# Mutating a nanobody against UPF0235 protein MBEBAB_0597

Target, UPF0235 protein MBEBAB_0597: MTRLTVRLTPRGGADCIDGWETDAGGRPVLKVRVRAAPTDGQANAGLLVLIARTLKIPKSDVALARGASARVKTLEITGLSEAEIRARLDLDG

Starting nanobody (VHH): QLQLVESGGGLVQAGGSMRLSCAASRNTINDVVGWHRQAPGKQRELVAKIANSYIDYADSVKGRFTISRDNTKNTVYLQMNSLKVEDTAVYYCAAVDSYTARTYWGQGTQVTVSS

Structure prediction before any mutation:
Amino acid sequence: MTRLTVRLTPRGGADCIDGWETDAGGRPVLKVRVRAAPTDGQANAGLLVLIARTLKIPKSDVALARGASARVKTLEITGLSEAEIRARLDLDG
Amino acid sequence: QLQLVESGGGLVQAGGSMRLSCAASRNTINDVVGWHRQAPGKQRELVAKIANSYIDYADSVKGRFTISRDNTKNTVYLQMNSLKVEDTAVYYCAAVDSYTARTYWGQGTQVTVSS
């Protein structure tokens, strides 16, 4: 089980991954936009779907662990190491 | 700081082969390293990337291009076979630092495929 930190921008016009930023502690945070989300639940659901699709894993292997109501969220990924997640996300495009 | 220097580009006839090299200023064994290309008037696109055992190619180059890595030389290669005029572009090496997730780019090398 691997943790992934995400900054989610709701109402971002599209569902897409915008690359990485660095938090105050020097750790990478994945920037993600989702199209429109009237509620935190809808935005969170869109995030999980997008991540699962991008990583090419079942949606059930992507869980929201922390930050349901915050812009910065922690996801838990089952079945991929940190290196494998980075391999799929880095230079994606 | 990571510096990437591409080499090996030039002019080649359609159907020919060419190998690009991307020399890194440090060991990139833990980084994702890849090649992008940008043709005139087009957006830059991923061609191939390598990360440990994971390799991915753009559909347009599968079966013709091969990415590989020589860690003793801190160098990543792109072997391009069966080249087409459509492969004409500036090719850029890129790497993502495994710790910071910062992306570094080379200056690019021109590949021109003539018919």

The site centred on the target's C-terminal helix (R86, A87, R88) and the loop after it (D90, L91). Binder V32, H36, K49, A94 and V96 surrounded target L91, while binder A101 reached target strand residues W20 and P28. Numbering is sequential along each chain, not by an antibody scheme.

All structures and binding changes came from computer prediction, with nothing measured at the bench.

## Round 1: I29V

Binder I29, in CDR1, had no lasting contact with the target. Shortening it to valine was predicted to be harmless but no improvement, so I29 stayed. The valine also made no lasting contact, which probably explains the indifference.

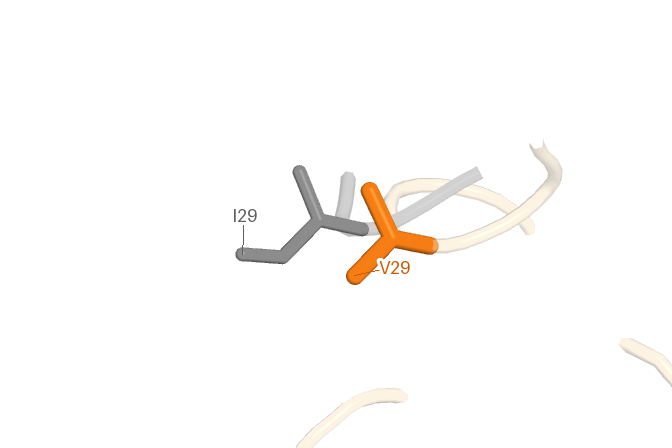
I29V, with the old side chain gray and the new one orange; target residues, blue in close-ups, are too distant to appear here. Dashes in these pictures mark polar contacts in a single prediction; the text goes by what most predictions agree on, which may be fewer bonds.

## Round 2: N52S and A101E

Binder N52 in CDR2 had no regular partner, while A101 in CDR3 rested against target W20 and P28. The calculation strongly disfavored the pair and gave no reliable complex. A charge against those nonpolar rings may have been costly, though neither mutation was tested alone.

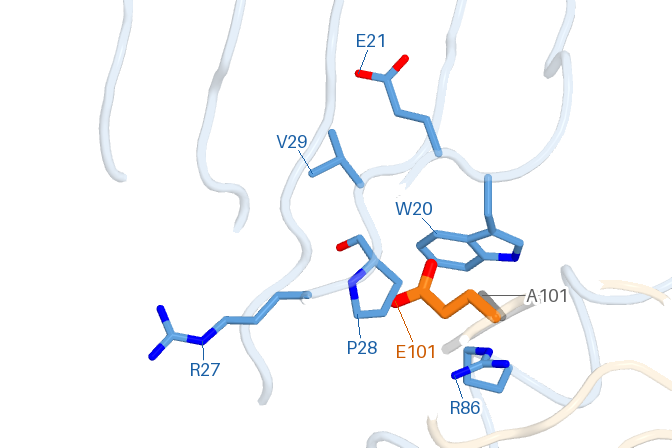
A101E overlaid on the earlier pose, near target W20, P28 and R86.

## Round 3: Y54W and V96Y

Binder Y54 in CDR2 lay against target A87 and R88, and V96 in CDR3 against target D90 and L91. The predicted effect was strongly negative. The nanobody could not be placed with confidence, perhaps because one or both larger side chains crowded the interface.

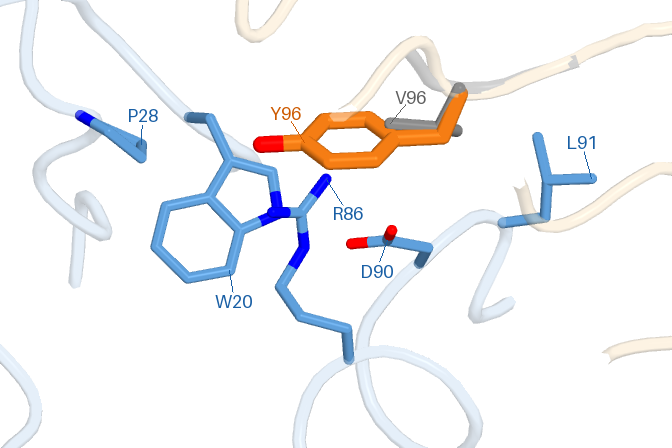
V96Y superimposed on the earlier pose, with target R86, D90 and L91.

## Round 4: V33I and G34I

Both of these CDR1 residues only grazed target L91. With two isoleucines, the nanobody was much less likely to bind, by the model. No dependable arrangement emerged; a branched side chain in place of glycine may have taken space that the target leucine needed.

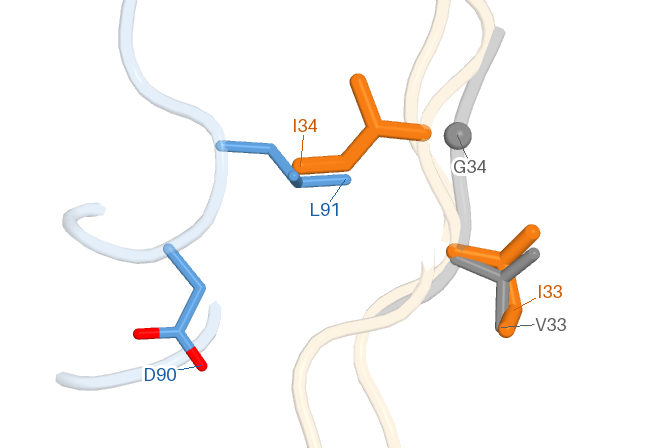
V33I and G34I set on the earlier pose, beside target D90 and L91.

## Round 5: V32W and T100L

Binder V32 in CDR1 touched target D90 and L91, while T100 in CDR3 brushed target T22 and P28. Together the mutations were computed to be highly unfavorable. The binding geometry became uncertain, possibly because tryptophan was too large for the valine's space.

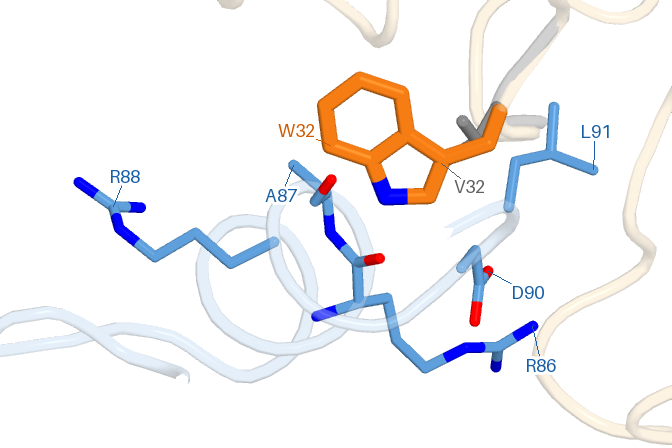
V32W overlaid on the earlier pose, near target A87, D90 and L91.

## Round 6: N52D and S98E

Binder N52 lacked a stable contact, and S98 in CDR3 made a backbone hydrogen bond to target R86. The two acids were predicted to be very harmful. No convincing complex formed despite the nearby arginine, and the contacts did not reveal why.

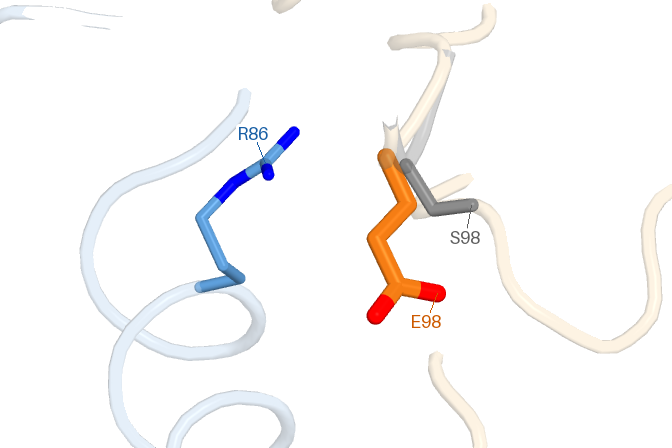
S98E placed on the earlier pose, with target R86.

## Round 7: A94F and Y99L

In CDR3, A94 sat against target L91 and Y99 skimmed target P28. This pair was heavily disfavored by the calculation, which found no trustworthy placement. Phenylalanine may have overfilled the space around target L91, although losing the tyrosine could also have mattered.

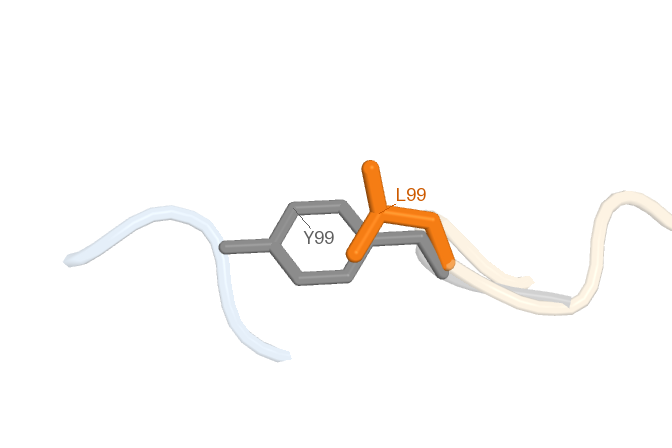
Y99L superimposed on the earlier pose, with no target residue near enough to draw.

## Round 8: N52E and R102K

Neither binder N52 nor R102, in CDR3, touched the target consistently. The predicted effect was positive, and both mutations entered the best design so far.

Neither new residue made a steady contact, but binder Y54 gained a hydrogen bond to target K56. The benefit may therefore have been indirect, through a shift in how the loops sat, and could not be assigned to either mutation.

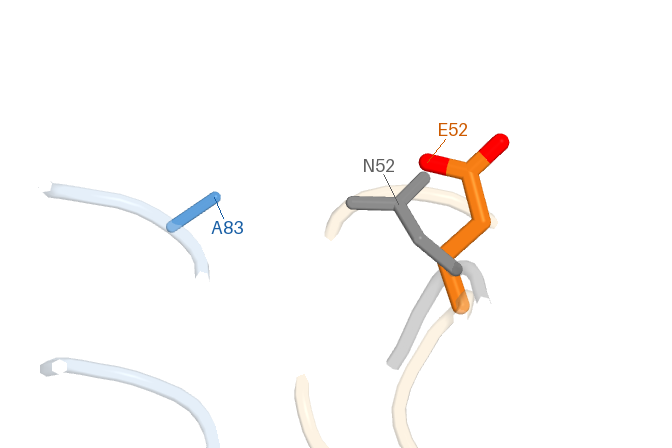
N52E, shown with target A83.

## Round 9: A101Y

Binder A101 met target W20 and P28 with only a methyl group for a side chain. Tyrosine was predicted to be helpful and was carried forward.

It kept both contacts, and also leaned on and hydrogen-bonded to target R86, while binder K49 stopped packing against target L91. Tyrosine probably suited this mixed patch because its ring can cover nonpolar surface while its hydroxyl engages polar neighbours.

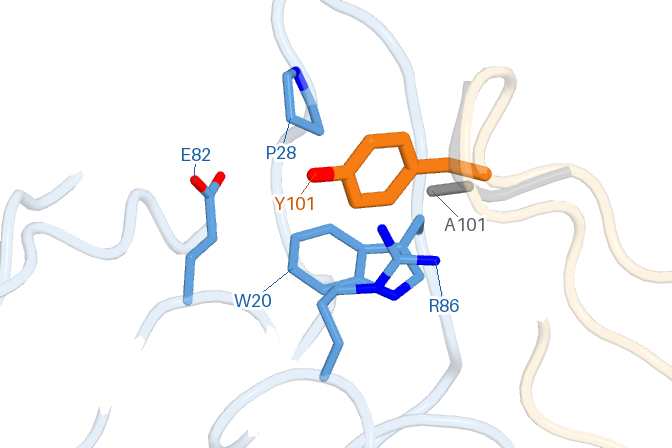
A101Y among target W20, P28, E82 and R86.

## Round 10: N30G and S98A

Binder N30 in CDR1 had no persistent contact, and S98 held its backbone hydrogen bond to target R86. The calculation favored the pair, so both joined the best design so far.

A98 kept that bond, which needed no serine hydroxyl, and G30 found no regular partner. These contacts did not explain the gain or show which mutation supplied it.

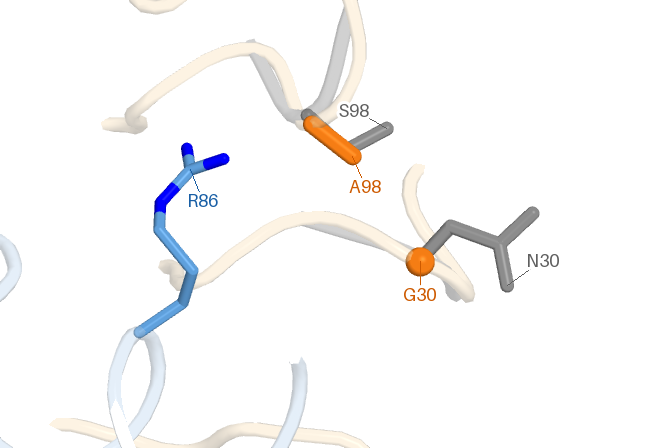
S98A and N30G, shown with target R86.

## Round 11: A98S and Y101E

Binder A98 bonded through the backbone to target R86. Binder Y101 covered target W20, P28 and R86, and by now hydrogen-bonded to target E82 as well as R86. The mutations were computed to be very unfavorable, leaving no reliable complex. Serine had been tolerated at 98 earlier, so glutamate was the likelier cause: it removed the ring and put negative charge near target E82.

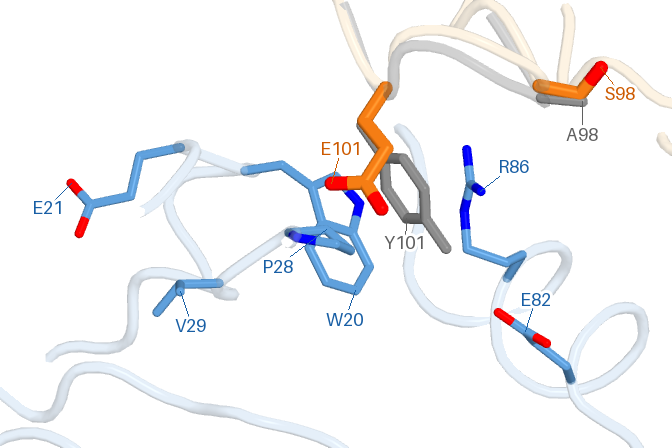
Y101E and A98S overlaid on the earlier pose, near target W20, P28, E82 and R86.

## Round 12: Y54K

Binder Y54 hydrogen-bonded to target K56 and lay against target A87 and R88. Lysine alone made the nanobody far less likely to bind, by the model. Its placement became uncertain, plausibly because the ring was lost and a positive charge faced target K56 and R88.

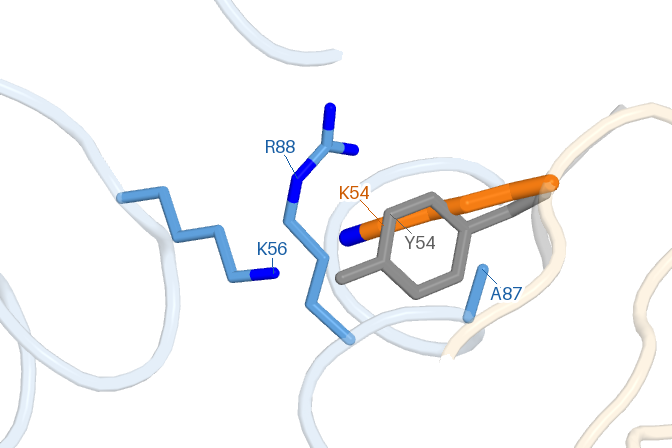
Y54K set on the earlier pose, with target K56, A87 and R88.

## Round 13: K49M and Y54D

Binder K49 in CDR2 hydrogen-bonded to the backbone of target A87, R88 and D90, while Y54 contacted target K56, A87 and R88. The predicted effect was sharply negative, with no credible docking. Lysine can cap the exposed carbonyls at a helix end and methionine cannot, but removing the tyrosine may have been enough by itself.

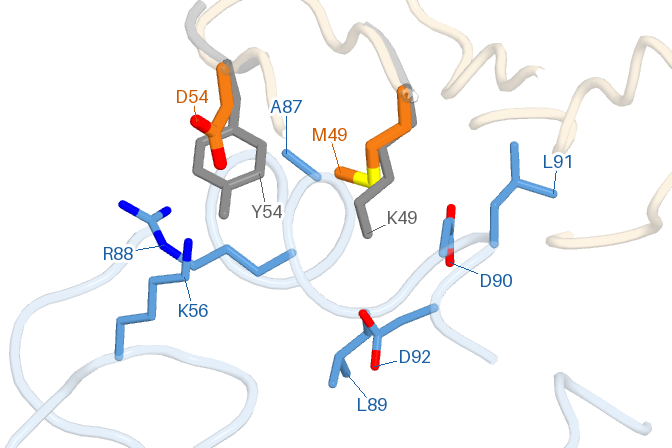
K49M and Y54D superimposed on the earlier pose, near target K56, A87, R88 and D90.

## Round 14: V32L and Y54E

Binder V32 pressed against target D90 and L91, and Y54 spanned target K56, A87 and R88. The combination was predicted to be severely harmful and yielded no clear binding mode. Loss of the ring, crowding by the longer leucine, or both could have been responsible.

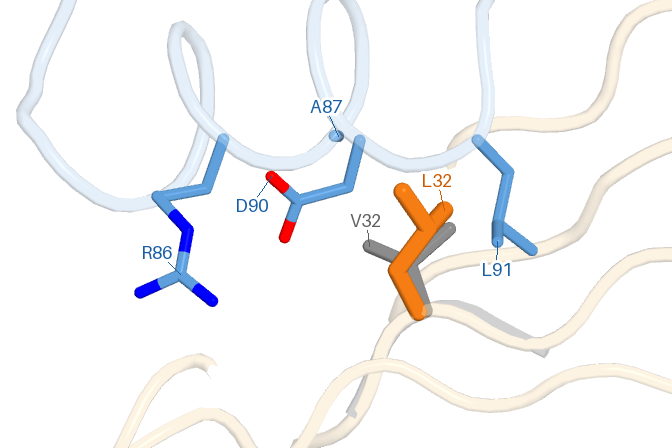
V32L placed on the earlier pose, beside target R86, A87, D90 and L91.

## Round 15: Y54V

Binder Y54, with its contacts to target K56, A87 and R88, was changed to a small nonpolar residue. The calculation disfavored this, though less severely than lysine. Valine still touched target A87 but lost the other two partners, suggesting that tyrosine's reach and hydroxyl mattered.

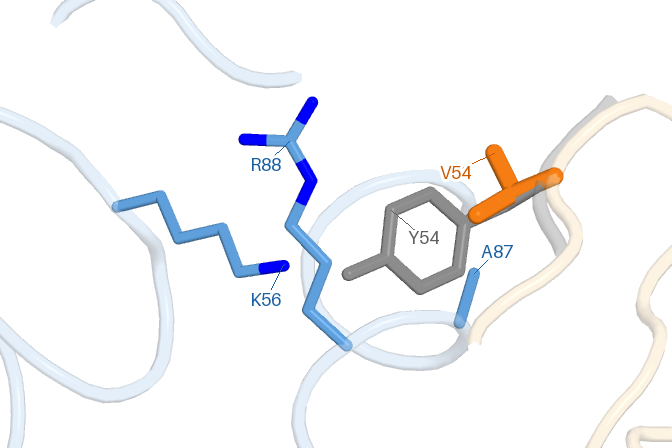
Y54V, shown with target K56, A87 and R88.

## Round 16: V33I and V96I

Binder V33 only brushed target L91, whereas V96 rested on target D90 and L91. Adding a carbon to each was computed to be unfavorable. The contacts were unchanged and offered no explanation, although mild crowding was possible.

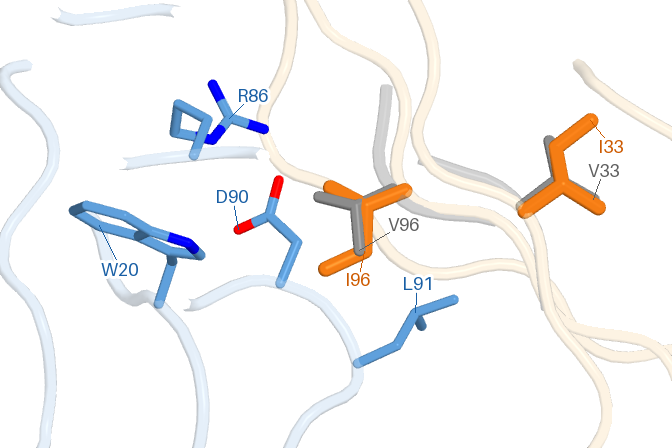
V96I and V33I, with target W20, R86, D90 and L91.

## Round 17: Y54E and A94I

Binder Y54 engaged target K56, A87 and R88, and A94 adjoined target L91. By the model, this variant was much less likely to bind, and it had no well-defined position on the target. Extra bulk at 94 may have compounded the loss of the tyrosine.

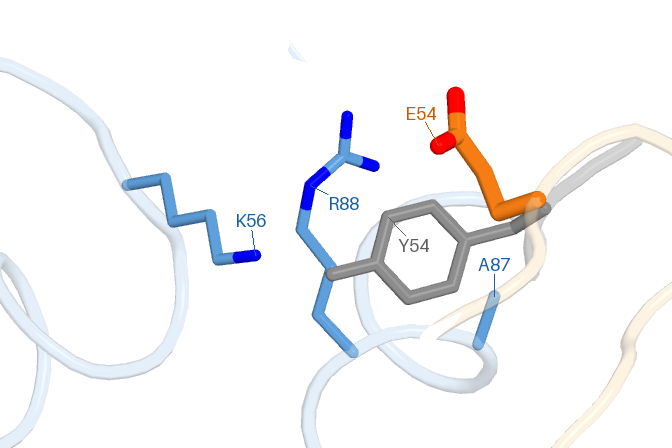
Y54E overlaid on the earlier pose, near target K56, A87 and R88.

## Round 18: V33Y

Binder V33 made only glancing contact with target L91. Tyrosine was predicted to be very harmful. It engaged that leucine no better, and neighbouring binder V32 lost its own contact with it, suggesting that the large ring had disturbed CDR1.

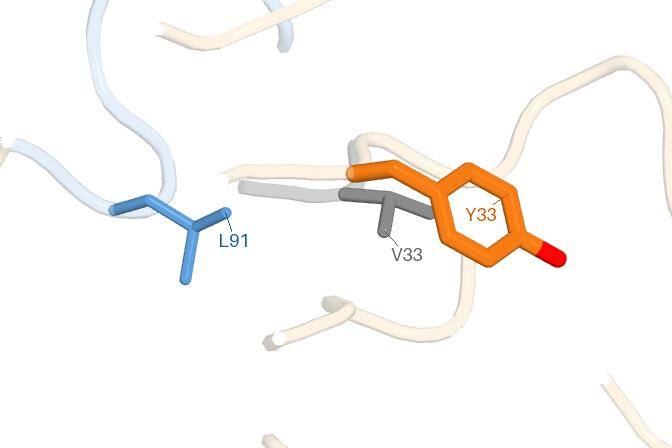
V33Y, shown with target L91.

## The final design

The best design overall came from round 10 and carried N30G, N52E, S98A, A101Y and R102K. It was predicted to be far more likely to bind than the starting nanobody. Its confidently modelled interface also included a salt bridge from binder D56 to target K56.

Final sequence: QLQLVESGGGLVQAGGSMRLSCAASRNTIGDVVGWHRQAPGKQRELVAKIAESYIDYADSVKGRFTISRDNTKNTVYLQMNSLKVEDTAVYYCAAVDAYTYKTYWGQGTQVTVSS

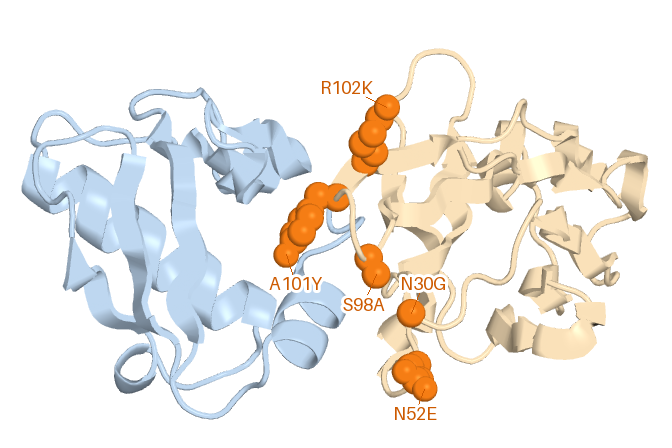
The whole final complex, with the target pale blue, the binder pale orange and the side chains that differ from the start as orange spheres.

## What this target wants from a binder

The predictions favored a tyrosine at binder position 101, covering target W20 and P28 and bonding to E82 and R86, and another at 54, lying on target A87 and R88 and bonding to K56. The best design also kept binder K49 against the end of the target helix, and backbone hydrogen bonds from binder D97 and A98 to target R86. N52E with R102K, and N30G with S98A, were favored as pairs, for reasons that remained uncertain.

Around target L91, the predictions favored keeping the compact binder residues V32, V33, G34, A94 and V96, alongside the untested H36. Every variant that enlarged one was disfavored, though only V33Y was tested alone. The calculations thus argued against added bulk around that leucine, replacing binder Y54, or placing glutamate at binder position 101.